Biochemist: The target is the GxxExxY protein from an unclassified Prasinovirus, possibly just one domain of it.

Target sequence: MADLVRDVTQAVWTALGPGYSESVYHNAMEVALRKRGVPYETERIIPVTYDGHNVGNVRADIIIDNKIVIEIKSVSRMTEQFRIQIQKYMELTGCKEGYLVNFPTTDSVVHVEYIN

Starting nanobody: QVQLVESGGGLVQAGDSLRLSCAASGLTASDYVMGWFRQAPGREREFVASIWWSDSEPYGTDSVKGRFAISRDNAKNTMYLQMNSLKPEDTAVYYCAALDPSRRGGRYKYWGQGTQVTVSS

A model of the two together, with the target as the first chain:
């Protein structure tokens, strides 16, 4: 699975390069997944509850086969807050694996980080 | 009316081979990504393998890589899953399914009824 996420991310980056919004990279990753027949959900709304009450919602970028969460960023610097975010999404969805993906804002190397 | 019908399941011993078939009607299989899923008792259905185009590289999960091979016969509108070196953990109901790659969202829309594969140790 790590090879799939790295391969998809690199294929998108090789084709598009820098200069696009995060949503462009997100949509391109969906195309790459569909062409591989990988079942996924996009932008899943996940309720957050406190004492039986809905207190907010979060949105996961991509969930593969109910097992893997992918969070996509397009930023110049990765932060610990992004790692906390995906770990929380894994907890809320029950997904056992997470991948934090960054498409840099300049001509640099894509980042794919495995979160367990 | 779209129909996907699996066949070829059965009871086999560990190390044996089986070939599953998925016959499609009401759709042209070459216009879709065709895939195999499986569901073992008490577990969630999981993705196994898929194929997009006759000359496209098929995709399979790590758990079956090297043992299962997906293929298709466009003239018969049929997809196959060749399962080799079967293990007891491959015991499941196997489903074929079809995904429209041109539509946003990665959900397989059409599903077969499933065929049972049981691998005894």
């Amino acid at each position: 699975m790590a090879d799939l996420v790295r391969d998809v991310t690199q294929a998108v980056w090789t084709a598009l390069g820098p200069g696009y919004s995060e949503s462009v990279y997100h949509n391109a990753m969906e195309v790459a997944l569909r062409k591989r027949g990988v079942p996924y959900e996009t932008e899943r709304i996940i309720p957050v509850t406190y004492d039986g009450h809905n207190v907010g919602n979060v949105r996961a970028d991509i969930i593969i086969d109910n097992k893997i969460v992918i969070e996509i960023k397009s930023v110049s610097r990765m932060t610990e807050q992004f790692r906390i975010q995906i770990q929380k999404y894994m907890e809320l969805t029950g997904c056992k694996e997470g991948y934090l993906v960054n498409f840099p804002t300049t001509d640099s190397v894509v980042h794919v980080e495995y979160i367990n | 009316q779209v129909q996907l019908v699996e066949s070829g399941g059965g009871l086999v011993q560990a190390g044996d081979s089986l070939r599953l078939s998925c016959a499609a009607s009401g759709l042209t299989a070459s216009d879709y990504v065709m895939g195999w899923f499986r569901q073992a008792p008490g577990r969630e259905r999981e993705f196994v393998a898929s194929i997009w185009w006759s000359d496209s590289e098929p995709y399979g999960t790590d758990s079956v890589k090297g043992r299962f091979a997906i293929s298709r016969d466009n003239a018969k509108n049929t997809m196959y899953l060749q399962m080799n070196s079967l293990k007891p953990e491959d015991t499941a109901v196997y489903y074929c399914a079809a995904l429209d790659p041109s539509r946003r969202g990665g959900r397989y829309k059409y599903w077969g009824q499933g065929t049972q594969v049981t691998v005894s140790s």

Structural biologist: Every structure here is computed, and every verdict on binding is a prediction from a modeled interface, not a measurement.

Biochemist: Numbering sequentially along each chain, what does R107L/Y108W do in the nanobody's CDR3?

Structural biologist: Computed binding goes down sharply. R107 only grazes target Y40, but Y108 hydrogen-bonds to the backbone of target G37 and rests against G37 and P39. Tryptophan lacks that hydroxyl and needs more room. The mutant has no reliable placement, though, and either edit could be responsible.

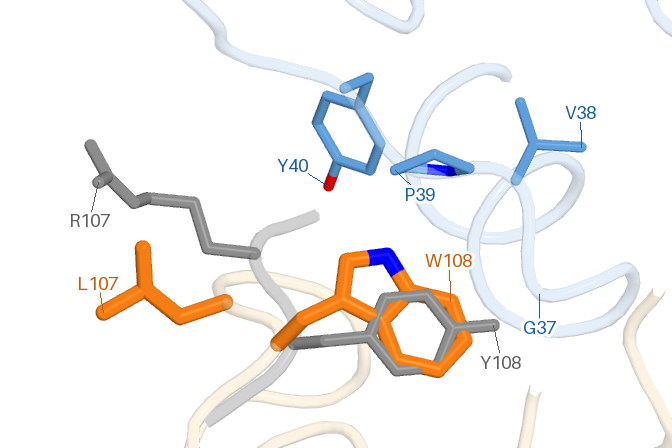
R107L/Y108W laid onto the earlier pose near target G37, V38, P39 and Y40, with old side chains gray, new ones orange and target residues blue. Each close-up shows one of several predicted models, with close polar atoms joined by dashes; the discussion ignores those that don't recur across predictions.

Biochemist: What about V33T in CDR1?

Structural biologist: The score is essentially unchanged. Threonine keeps valine's contact with target G37 and adds a hydrogen bond to the target's R34 backbone, while binder P101 settles against R34. Losses elsewhere may offset this, including the links from framework E46 and F47 to target K67 and D65. The starting design remains the current lead.

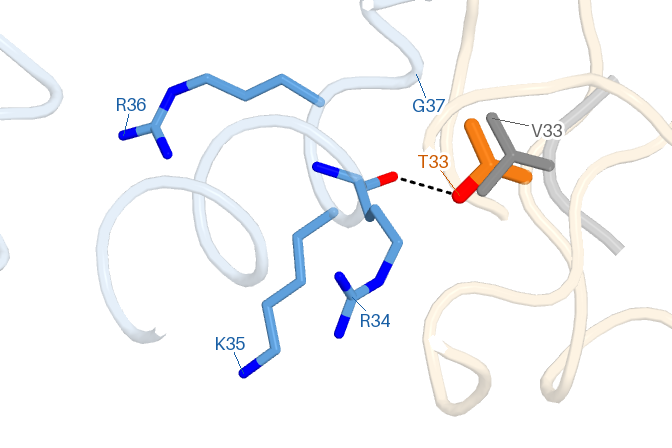
V33T beside target R34, K35, R36 and G37.

Biochemist: And Y59N/P101K, in CDR2 and CDR3?

Structural biologist: That pair is expected to hurt badly, and it yields no trustworthy pose. In the current lead, Y59 covers target L4 and V38, and P101 makes a backbone hydrogen bond with target R34. Asparagine is a poor cover for hydrophobic residues, and lysine could bring positive charge near R34, but the two effects can't be separated.

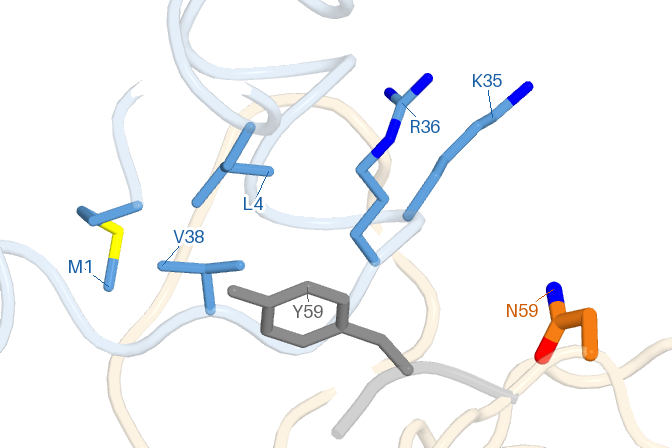
Y59N laid onto the earlier pose near target L4, R36 and V38.

Biochemist: How does V33Q fare?

Structural biologist: It is far inferior by the score. Valine sits against target G37, and the glutamine mutant can't be placed with confidence. Since threonine is tolerated, polarity alone seems an unlikely cause; a compact, branched shape may fit better.

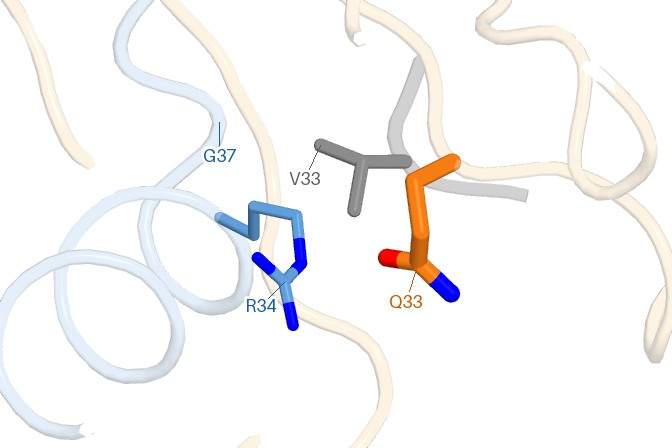
V33Q laid onto the earlier pose near target R34 and G37.

Biochemist: What happens with Y108I?

Structural biologist: Predicted binding falls steeply, with no dependable pose. Isoleucine has neither the hydroxyl to bond with the target's G37 backbone nor a flat ring to lay over G37 and P39. This lone edit shows that the tyrosine matters in the model, though not which feature matters more.

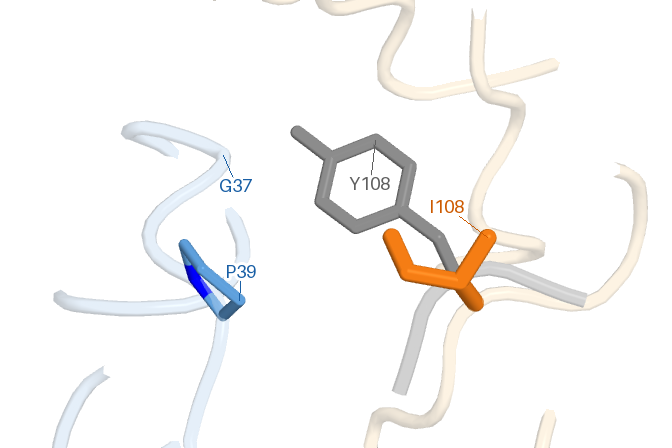
Y108I laid onto the earlier pose near target G37 and P39.

Biochemist: Take P101M/R104H, both in CDR3.

Structural biologist: Computed binding holds about level. Methionine keeps the backbone bond to target R34 and adds packing against R34 and K35. Histidine trades arginine's salt bridges with target E30 and E43 for a hydrogen bond to E30, and the framework links to target K67 and D65 disappear. A gain may be canceling a loss. The current lead stays.

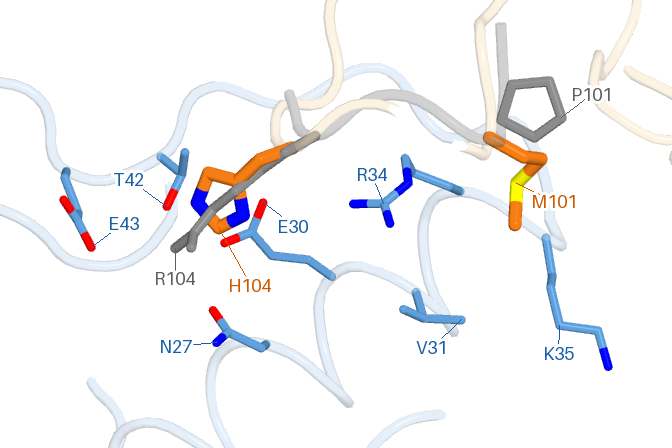
P101M/R104H near target E30, R34, K35 and E43.

Biochemist: What does P101A do?

Structural biologist: It makes no real difference to the score. Alanine retains the backbone bond and touches target R34, so proline's ring appears dispensable. Meanwhile, binder R104 loses its salt bridge to target E43, and binder F47 and G105 lose their bonds to target D65 and Y40. It isn't carried forward.

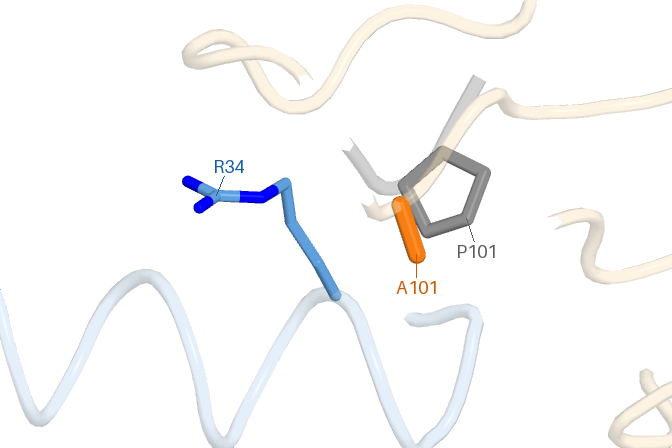
P101A beside target R34.

Biochemist: And P101V?

Structural biologist: This edit is expected to help, and the mutant becomes the current lead. Valine keeps the backbone bond and lies against both R34 and K35 of the target, whose long hydrocarbon stems offer a nonpolar surface. That extra reach over alanine plausibly pays. Methionine reaches them too, but its companion edit clouds the comparison. The gain comes despite losing the framework links to target K67 and D65 and binder F47's contact with target G37.

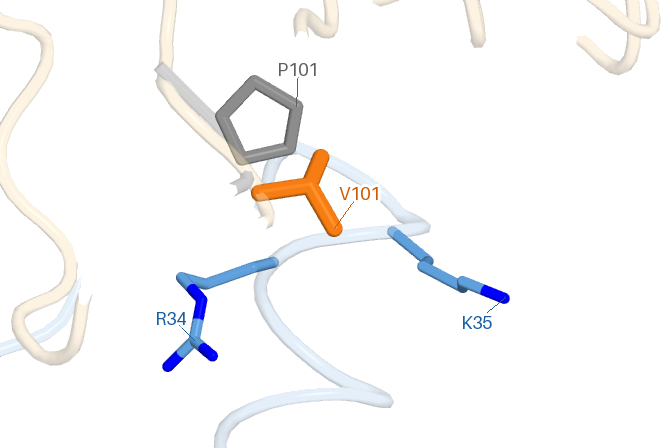
P101V beside target R34 and K35.

Biochemist: Building on that, what about Y59W/G106D?

Structural biologist: Computed binding drops a long way, and no convincing pose emerges. Tryptophan may fit poorly where Y59 meets target L4 and V38. In CDR3, G106 pairs backbone to backbone with target Y40, a close approach that an aspartate side chain could disrupt. Neither edit can be singled out.

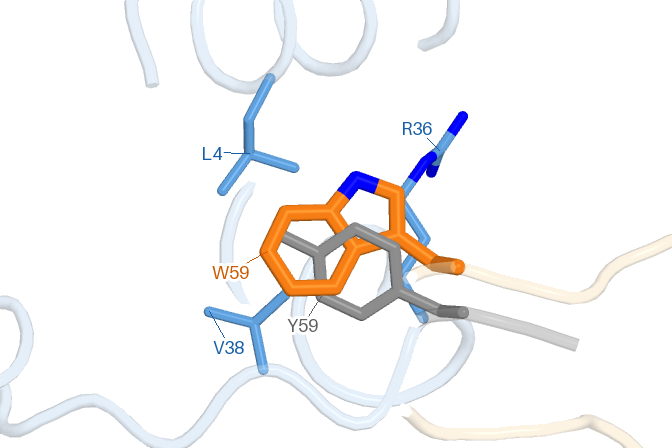
Y59W near target L4, R36 and V38.

Biochemist: How about E57L in CDR2?

Structural biologist: The mutant is inferior by the score. Glutamate has no lasting target contact, whereas leucine leans on target R36. However, binder S50 loses its hydrogen bond to the R36 backbone, and binder V33 and W52 come away from target K35. The new contact seems to cost more than it brings.

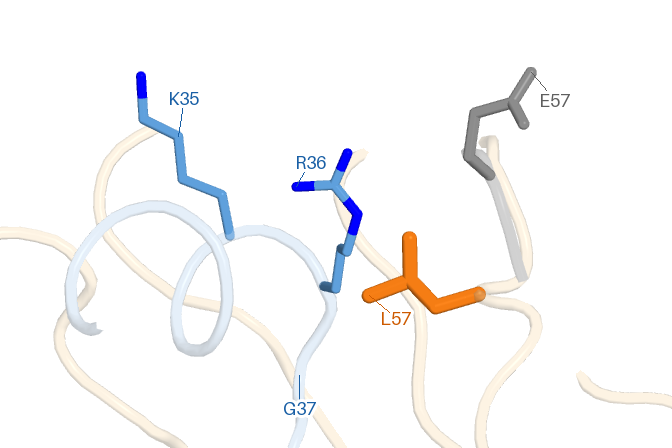
E57L near target K35, R36 and G37, with the old binder laid onto the new pose.

Biochemist: What does V33T do with V101 in place?

Structural biologist: Here computed binding goes up, so this becomes the current lead. Valine touches target K35 and G37; threonine keeps G37 and hydrogen-bonds to the backbones of both R34 and K35. Those residues lie at the end of a target helix, where carbonyls often lack partners and can accept a hydroxyl. The same edit was neutral alongside P101, so its value evidently depends on its surroundings.

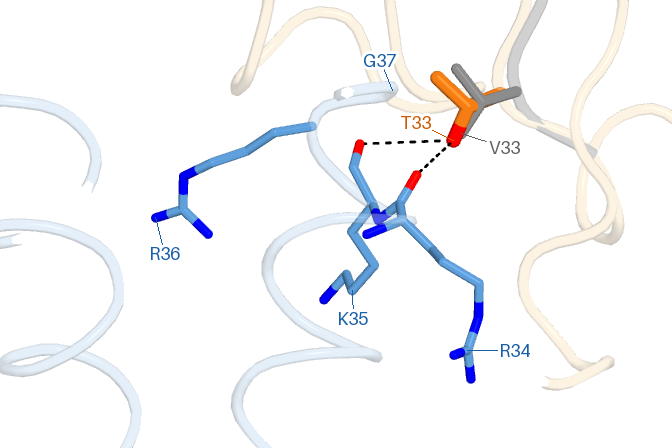
V33T beside target R34, K35, R36 and G37.

Biochemist: And T33D?

Structural biologist: It is expected to hurt severely. Aspartate holds no stable target contact, probably because a carboxylate can't donate hydrogen bonds to those carbonyls. The nanobody shifts: its F37 and F47 leave target P39, and its S50 switches from the target's R36 backbone to that of K35. Fresh contacts with target R36 and V31 don't compensate.

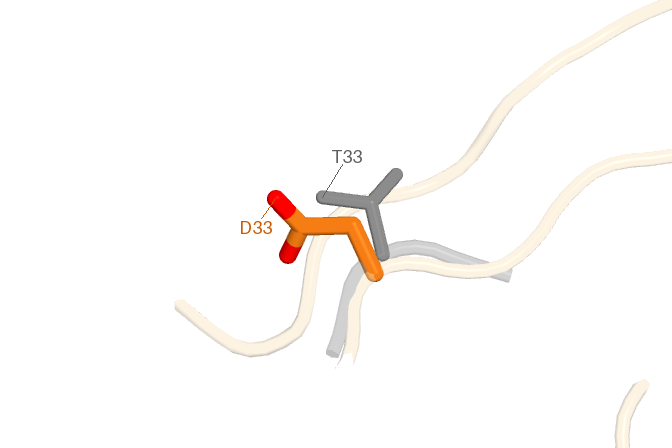
T33D, with the old binder laid onto the new pose.

Biochemist: What about T33R/R103K?

Structural biologist: Predicted binding goes down. Arginine at 33 bonds to the target's K35 and R36 backbones in place of R34 and K35, and packs against R36 and G37. K103 preserves the backbone bond to target R34. The framework gains links to target D65, N66 and K67, but binder R104 loses its packing on target E30 and its salt bridge to E43. The bulky arginine may be unsettling the fit, though this pair alone can't establish that.

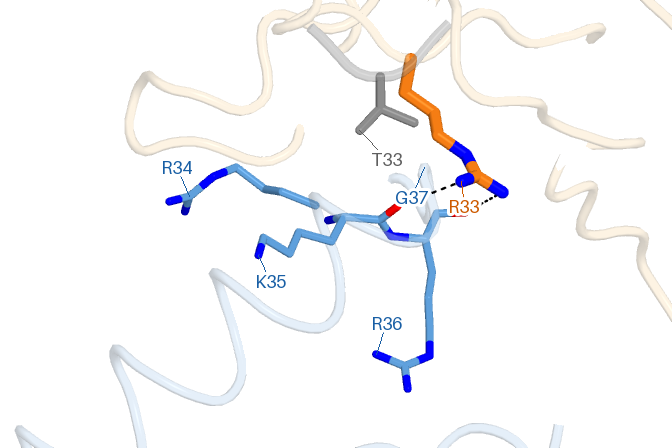
T33R beside target R34, K35, R36 and G37.

Biochemist: Then what does R103K do alone?

Structural biologist: The score hardly moves, and the current lead stays. This CDR3 residue bonds to target R34 through backbone, which lysine does equally well. That points to T33R as the cause of the previous drop.

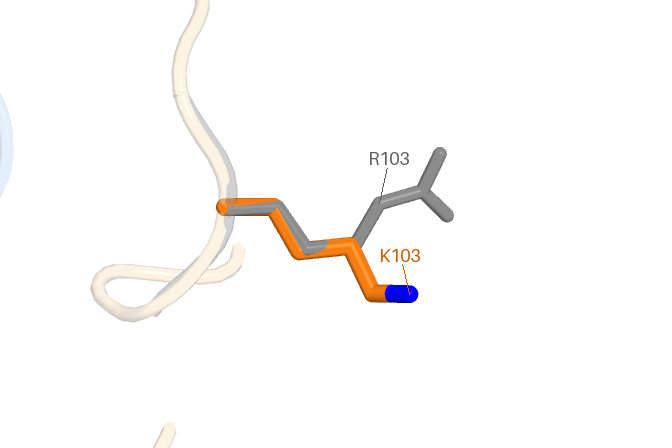
R103K in close-up.

Biochemist: How does R104W/Y108S come out?

Structural biologist: It is much inferior by the score, with no credible pose. Tryptophan can't reproduce R104's salt bridges to target E30 and E43, and serine is too short to cover target G37 and P39 as Y108 does. Replacing Y108 is already very costly with isoleucine, so this says little about position 104 itself.

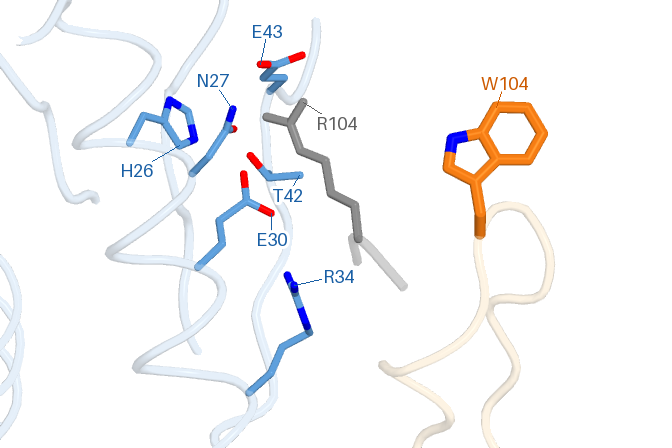
R104W laid onto the earlier pose near target E30, R34 and E43.

Biochemist: And M34L/W52Y, in CDR1 and CDR2?

Structural biologist: Together they are expected to help, and both enter the current lead. Binder residue 34 makes no persistent target contact as methionine or leucine, and tyrosine at 52 lies against target K35 just as tryptophan does. The contacts don't explain the gain, and neither edit can claim it alone.

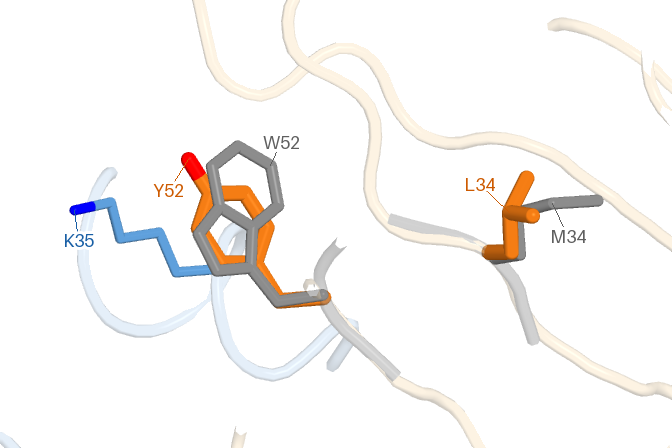
M34L/W52Y, shown with target K35.

Biochemist: What about P58T/R103K?

Structural biologist: This mutant is superior by the score and becomes the current lead. Position 58 in CDR2 stays clear of the target, and K103 keeps the backbone bond to target R34. R103K alone was neutral in an earlier lead, which hints at P58T, perhaps through loop flexibility. But P58T is never tested alone, and the contacts offer no explanation.

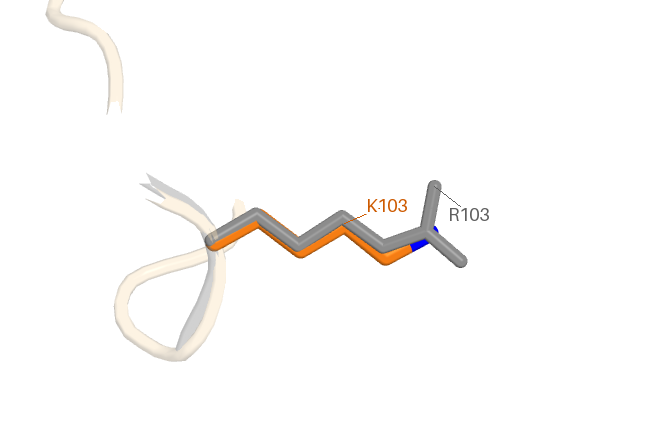
R103K in close-up.

Biochemist: Which design is best overall?

Structural biologist: That last mutant, carrying V33T/M34L/W52Y/P58T/P101V/R103K. Its modeled interface is confident, and its predicted binding is far better than the starting design's.

Final nanobody: QVQLVESGGGLVQAGDSLRLSCAASGLTASDYTLGWFRQAPGREREFVASIYWSDSETYGTDSVKGRFAISRDNAKNTMYLQMNSLKPEDTAVYYCAALDVSKRGGRYKYWGQGTQVTVSS

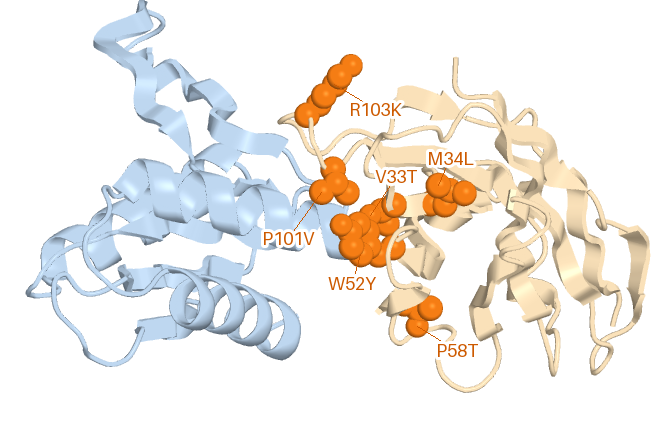
The final complex, with the target pale blue, the binder pale orange and side chains that differ from the start as orange spheres.

Biochemist: So what does this target want from a binder?

Structural biologist: The predictions favor a close fit around the target's helix end and following loop, from R34 to Y40. In the binder, that means a compact hydrogen-bond donor, threonine, at 33 and a modest hydrophobic residue, valine, at 101 against target R34 and K35. Y108 bonds to target G37 and, with binder F37 and F47, covers P39. Binder L99 meets target R34 and G37, S50 holds the R36 backbone, an aromatic ring at 52 lies on K35, and Y59 covers L4, R36 and V38.

In CDR3, G105 and G106 hold target Y40 through backbone bonds, and position 103 takes arginine or lysine. R104 complements the target's acidic E30 and E43, although histidine is tolerated alongside M101.

The predictions argue against glutamine, aspartate or arginine at binder position 33, leucine at 57 and replacing Y108. Changes at 59 and 106 look risky, though they appear only in paired edits. Framework links to target D65 and K67 seem dispensable, and new contacts are not favored when they come at the expense of the central fit.